# Minibinder substitutions against a Bdellovibrionales DOMON-like protein

The target is a DOMON-like domain-containing protein from a Bdellovibrionales bacterium.

Target sequence: MTNFSLIPFESEPNFQVAGTARIQGHALQLVFEVRGSNLVLPARAERPSYQEGLWRTTCFELFVADPTGTSYEEFNFAPSGDWWHARFQDYRVRAENSARPSAPLIRTSTRPVVRVEVELPNFSAGQRVCAPCAVLEHSSGAISYWAMKHSGDRADFHRREAFSLHL

Starting binder: SLEMLRQILKINVPIVDVLLKIKKENADEDNSLIDSIIEQIKPMTKIVRDLKNIASGGGPDYHPSNPDQ

All structures and binding effects described here are predicted by computation, and none has been measured.

## Lys10Phe, Ser65Glu, Asn66Gly and Asp68Glu

Together these substitutions lower predicted affinity. Phe10, in the binder's first helix, touches more target surface than lysine, but the binder's C-terminal loop gives up contacts. Glu65 loses serine's hydrogen bond to target Glu61 and puts an acid beside an acid, Gly66 no longer rests on target Trp55, and Glu68 lacks aspartate's salt bridge to target Arg94. The loop changes probably outweigh the added surface, and the starting binder remains the template.

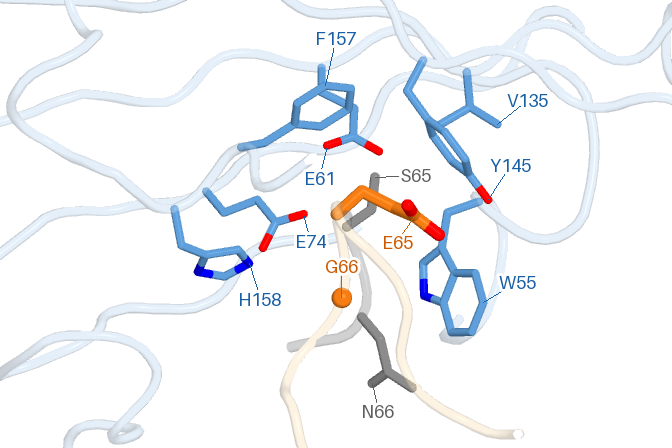
Ser65Glu and Asn66Gly near target Trp55, Glu61 and Phe157, with old side chains in gray, new ones in orange and target residues in blue. Dashes in these pictures mark polar contacts in a single prediction; the description keeps to bonds found in a majority of the models.

## Val13His, Arg49Tyr, Pro64Lys and Gln69Ile

Predicted affinity is much lower, and the variant cannot be placed reliably on the target. In the template, Val13 lies against target Asn14 and His138, while the loop's Pro64 nestles among target Tyr145, Ala155, Asp156 and Phe157. A flexible, charged lysine seems a poor substitute for that ring, but no single substitution can be blamed.

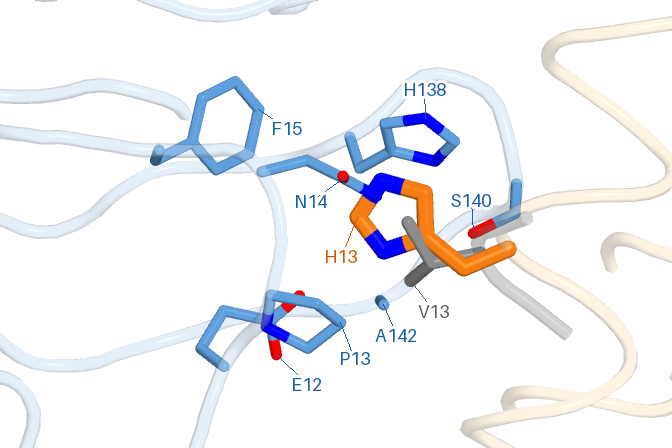
Val13His with target Asn14, His138, Ser140 and Ala142.

## Arg49Phe, Lys52Tyr, Asn66Tyr and Pro67Arg

This variant has lower predicted affinity. In the second helix, Phe49 gives up a hydrogen bond to the backbone of target Gly141, and Tyr52 turns a salt bridge with target Glu10 into a hydrogen bond. Tyr66 keeps asparagine's contacts. Pro67 lies against the target's aromatic Trp55, Trp84 and Phe88, whereas Arg67 meets only target Arg92, a like charge. Leaving that aromatic patch plausibly contributes to the loss.

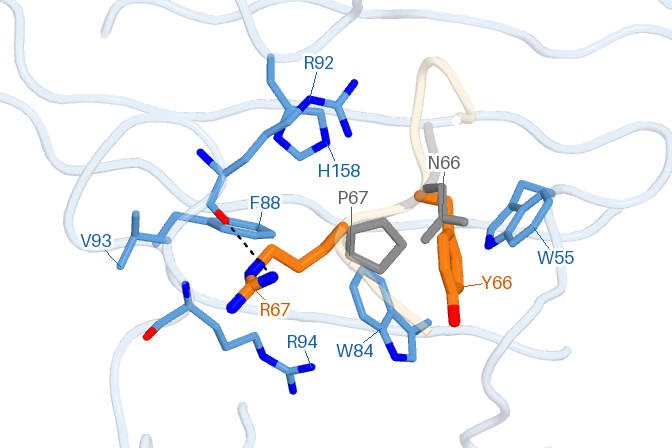
Pro67Arg and Asn66Tyr with target Trp55, Trp84, Phe88 and Arg92.

## Val13Ile, Tyr62Trp, Ser65Asn and Pro67Ile

With these four substitutions, predicted affinity is far lower. Ile13 adds contact with target Ala142, but the binder's loop loosens. Trp62 lacks tyrosine's hydrogen bonds to target Arg92 and Ala155. Asn65 still bonds to target Glu61 but loses Phe157 and His158, and Ile67 leaves target Trp55 and Trp84. Even chemically similar replacements seem to disturb this loop when combined.

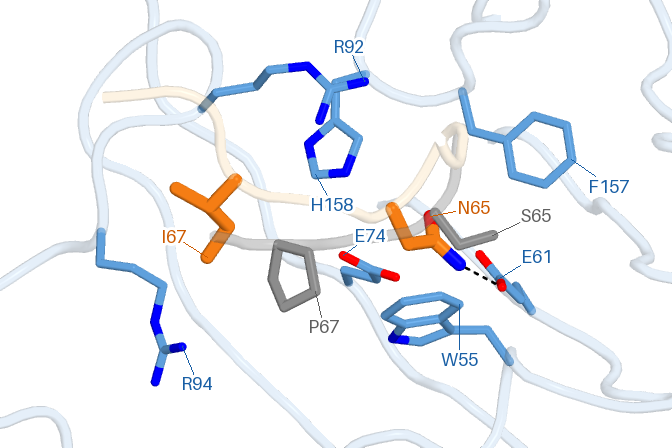
Ser65Asn and Pro67Ile with target Trp55, Glu61, Arg94 and His158.

## Arg49Leu

Predicted affinity is essentially unchanged by this second-helix substitution, and the template keeps arginine. Leucine loses the hydrogen bond to the backbone of target Gly141 but lies against target Ala142 and Ile143, while binder Lys46 gains a salt bridge to target Glu137. The lost bond appears to be dispensable or compensated.

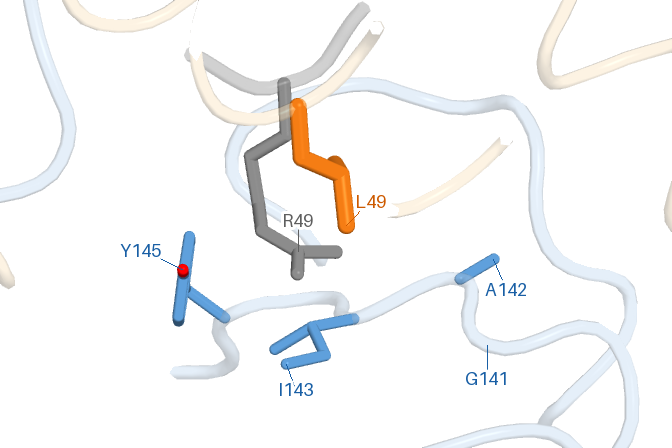
Arg49Leu with target Gly141, Ala142, Ile143 and Tyr145.

## Arg6Met, Val16Ile, Lys42Gln and Ser65Ala

The combination gives much lower predicted affinity. Ile16 keeps valine's contacts, and Gln42 gains a hydrogen bond to the backbone of target Ser139. However, Met6 loses arginine's contact with target Glu10. Ala65 still touches target Trp55 and Phe157, but its hydrogen bonds to Glu61 and His158 are gone. The missing serine hydroxyl is a likely contributor, though it is not isolated here.

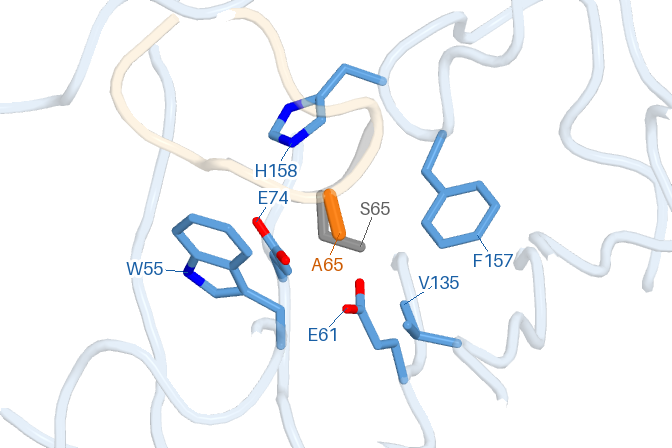
Ser65Ala with target Trp55, Glu61, Phe157 and His158.

## Asn66Asp

This loop substitution leaves predicted affinity about the same and is not adopted. Like asparagine, aspartate rests on target Trp55 and bonds through its backbone to target Arg92. Neither contact requires the side-chain amide, which may be why a similarly shaped acid serves equally well.

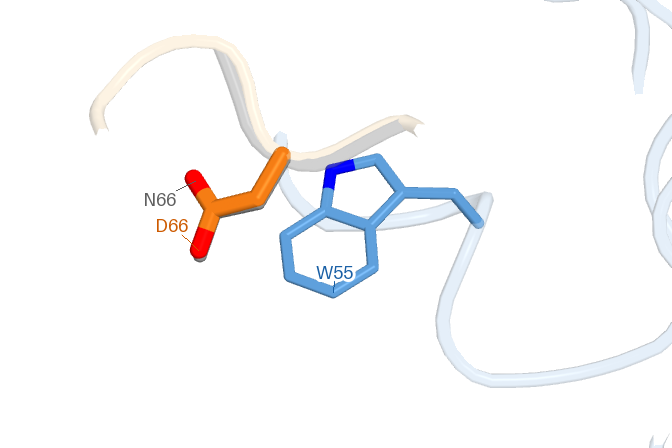
Asn66Asp beside target Trp55.

## Lys10Tyr, Asp17Leu, Ser56Asn and Pro64Leu

Predicted affinity is far lower, and no dependable binding arrangement emerges. Leucine cannot reproduce the hydrogen bonds from the first helix's Asp17 to target Asn38 and His138, nor can it constrain the loop backbone as Pro64 does. Both variants so far that replace Pro64 lack a credible complex, which is suggestive, although each carries other substitutions.

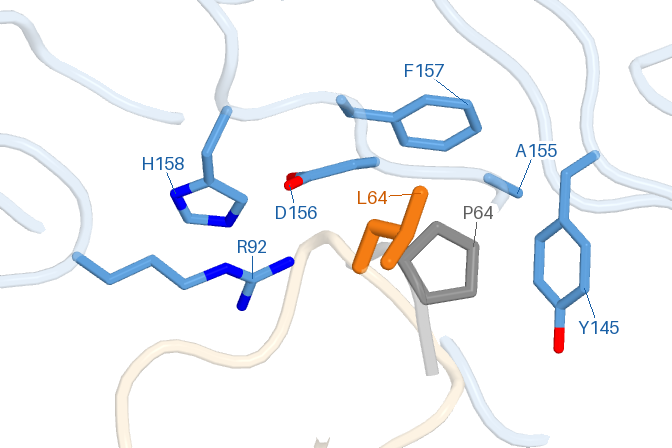
Pro64Leu with target Arg92, Tyr145, Ala155 and Phe157.

## Ser65Leu

This substitution alone makes predicted affinity much lower. Serine touches target Trp55 and Phe157 and hydrogen-bonds to Glu61 and His158, whereas leucine finds no lasting contact. The binder shifts, and its Tyr62 loses hold of target Arg154 and Ala155. The site appears too tight and polar for a branched hydrocarbon.

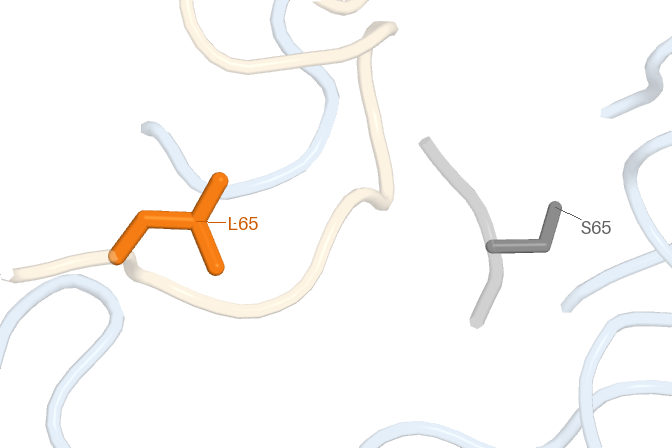
Ser65Leu, with the old binder laid onto the new pose and no target residue close enough to draw.

## Ser65Gly

Predicted affinity is lower with glycine, though by less than with leucine. Gly65 only grazes target Glu61, Glu74, Phe157 and His158, losing serine's hydrogen bonds and packing. Smallness is therefore not enough: the site seems to favor a side chain that both fits and donates a hydrogen bond to target Glu61.

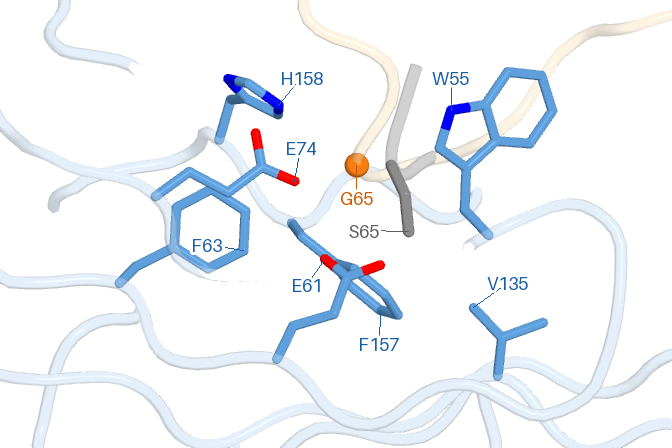
Ser65Gly with target Trp55, Glu61, Glu74, Phe157 and His158.

## Asn12Phe, Lys42Arg, Gly58Leu and Asn66Asp

Predicted affinity is higher, and this variant becomes the template with all four substitutions. Where Lys42 in the second helix only brushes the target, arginine forms a salt bridge with target Glu137, bonds to the Ser139 backbone and rests on Ser140. Its long, forked side chain suits that pair of acceptors. In the loop, Leu58 lies against target Arg154, to which binder Tyr62 now hydrogen-bonds.

Phe12, like the asparagine it replaces, scarcely reaches target Ser140, and Asn66Asp alone is neutral. Arg42 and Leu58 are thus the likeliest sources of the gain, but their shares cannot be separated.

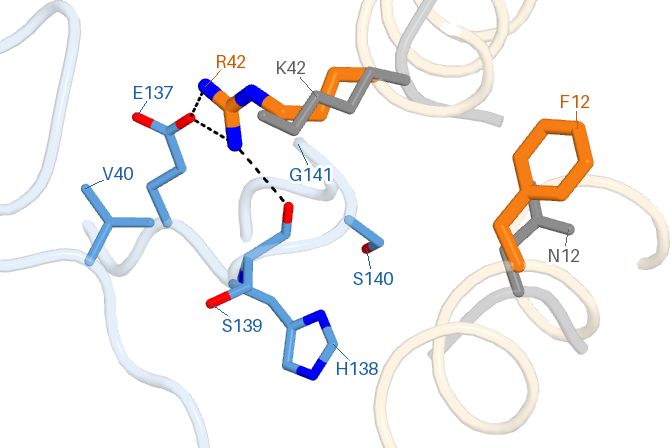
Lys42Arg and Asn12Phe with target Glu137, Ser139 and Ser140.

## Pro64Met

Against the new template, predicted affinity is lower. Methionine loses proline's packing on target Tyr145, Ala155, Asp156 and Phe157, along with its backbone hydrogen bonds to Arg92 and Phe157. Nearby, binder Tyr62 lets go of target Arg154, and binder His63 loses its bond to the backbone of target Trp55. This isolated change suggests that proline both fills its site and positions its neighbors.

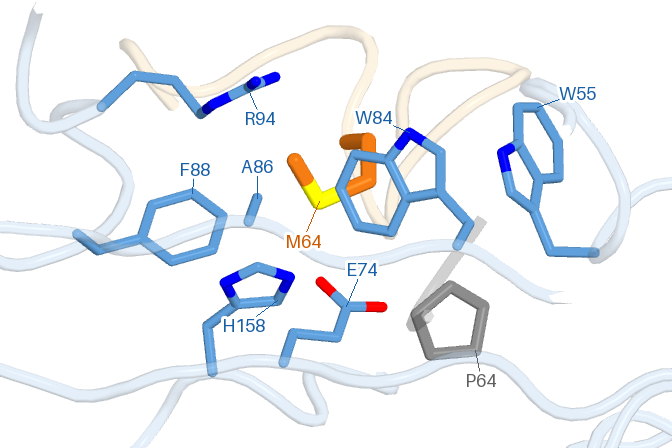
Pro64Met with target Trp55, Trp84, Phe88 and His158, the old binder being laid onto the new pose.

## Val13Thr, Asp17Leu, Leu20Asp and Tyr62Trp

These substitutions yield far lower predicted affinity. In the first helix, Thr13 still touches target His138 and Asp20 gains a hydrogen bond to target Asn38, but Leu17 replaces aspartate's bonds to both with simple packing. Trp62 adds contact with target Arg92 and Asp156 yet loses the hydrogen bond to Arg154. Added surface apparently does not repay the lost polar pairings.

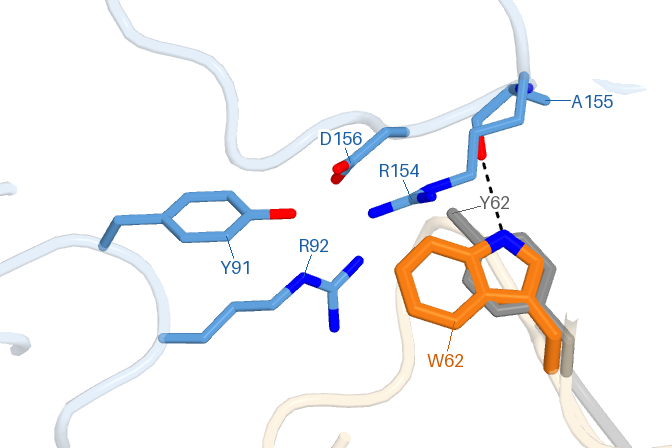
Tyr62Trp with target Arg92, Arg154, Ala155 and Asp156.

## Pro14Glu

Predicted affinity is higher, so Glu14 joins the template. Neither residue at this first-helix position makes lasting contact with the target, and the only addition is binder Thr45 resting on target Ser140. The contacts do little to explain the gain. Proline interrupts helical hydrogen bonding, so glutamate may steady the helix that presents the binder's Val13, Val16 and Asp17.

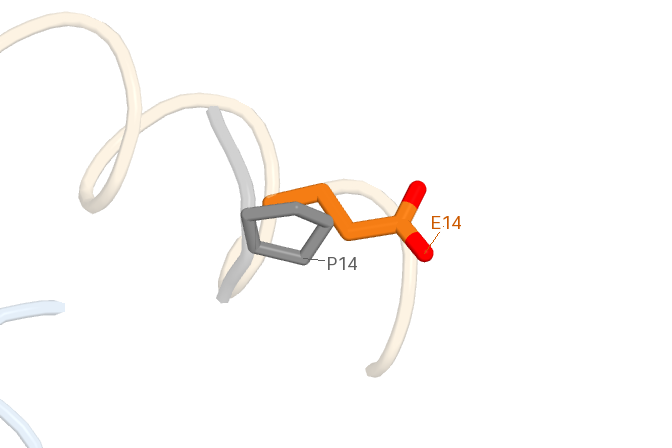
Pro14Glu, with no target residue close enough to draw.

## Leu20His, Lys52Asn, Tyr62Lys and Asp66Leu

Much lower predicted affinity follows from this set. His20 adds a hydrogen bond to target Ser139, and Leu66 keeps aspartate's contacts. However, Asn52 loses the salt bridge to target Glu10, and Lys62 loses tyrosine's hold on target Arg154 and Ala155, perhaps because a positive charge is unwelcome beside arginine. The salt bridge from binder Asp68 to target Arg94 also disappears.

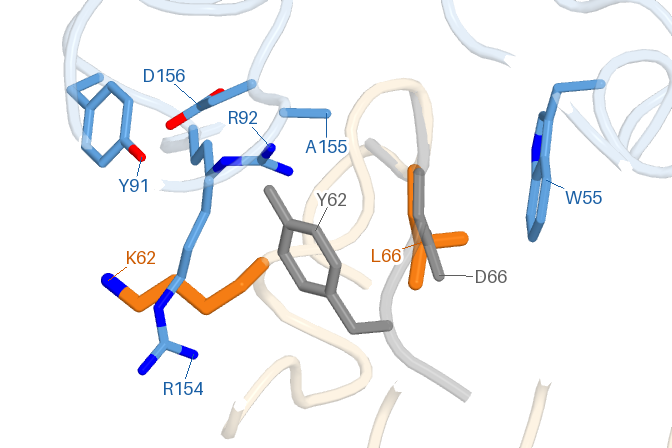
Asp66Leu and Tyr62Lys with target Trp55, Arg92, Arg154 and Ala155.

## Val13Asp, Arg42Leu, Tyr62His and Asp68Asn

Here predicted affinity is far lower than the template's. Asp13 gains hydrogen bonds to target His138 and Ser140 but brings its negative charge close to target Glu12. Leu42 and Asn68 remove the salt bridges to target Glu137 and Arg94, respectively, and His62 hardly reaches target Ala155. The loss is probably shared between the helices and the loop.

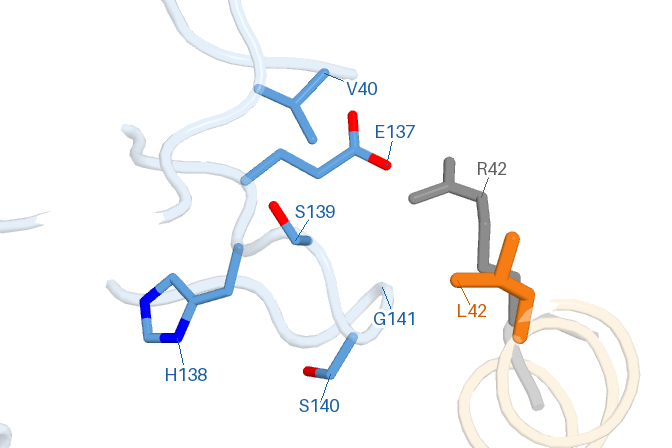
Arg42Leu with target Glu137, Ser139 and Ser140.

## Gln69Glu

Changing the binder's last residue makes no appreciable difference to predicted affinity, and the template keeps glutamine. Both side chains only skim target Arg92, so the new negative charge gains no salt bridge. Binder Arg49 loses its hydrogen bond to target Gly141, again with no evident net cost.

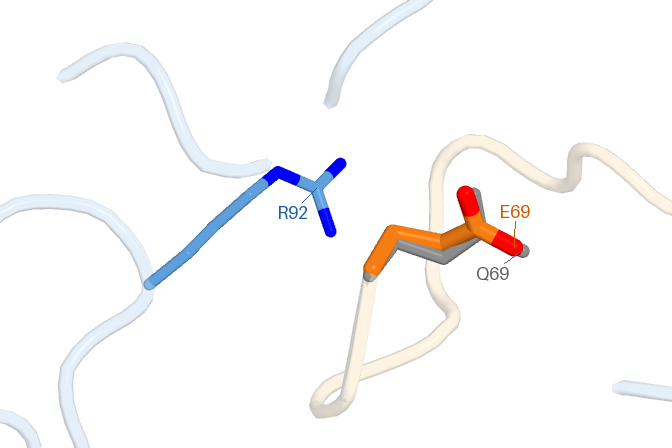
Gln69Glu beside target Arg92.

## The final design and what the target favors

The best design carries Asn12Phe, Pro14Glu, Lys42Arg, Gly58Leu and Asn66Asp. Its predicted affinity is far higher than the starting binder's, and its interface is modelled with confidence.

Final binder: SLEMLRQILKIFVEIVDVLLKIKKENADEDNSLIDSIIEQIRPMTKIVRDLKNIASGLGPDYHPSDPDQ

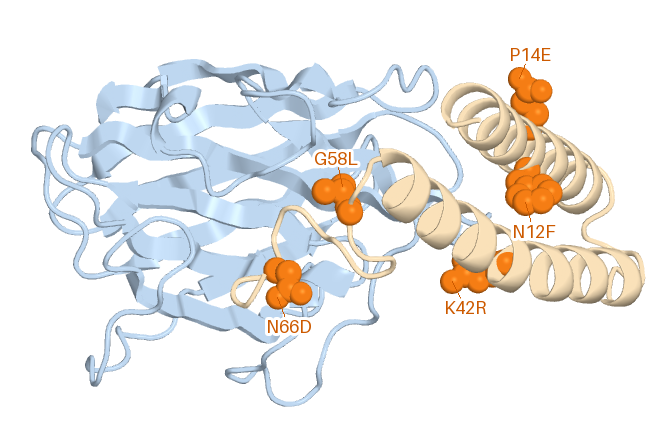
The final complex, with the target in pale blue, the binder in pale orange and side chains that differ from the start as orange spheres.

The predictions favor a precisely fitted binder loop from Tyr62 to Asp68. Single substitutions give the firmest evidence, supporting rigid Pro64 against target Tyr145 and Phe157, and small, polar Ser65 at target Glu61. Combined substitutions also point to keeping Tyr62 at target Arg154 and Ala155, Pro67 on the target's aromatic patch, and Asp68 at target Arg94. Binder His63 packs against target Trp55, Val135 and Tyr145, but is never varied.

The binder's helices hold the target segment from Glu137 to Ile143. With less certainty about each position, the predictions favor nonpolar Val13 and Val16 at target His138, a hydrogen-bonding Asp17 at target Asn38 and His138, Arg42 at target Glu137, and basic residues at 6 and 52 near target Glu10. They also favor glutamate over proline at binder position 14, and possibly leucine at 58. Positions 49, 66 and 69 tolerate the single substitutions tried.

The changes to avoid, on these predictions, are replacing Pro64, enlarging or removing the Ser65 side chain, placing like charges together, and trading well-placed polar contacts for extra bulk.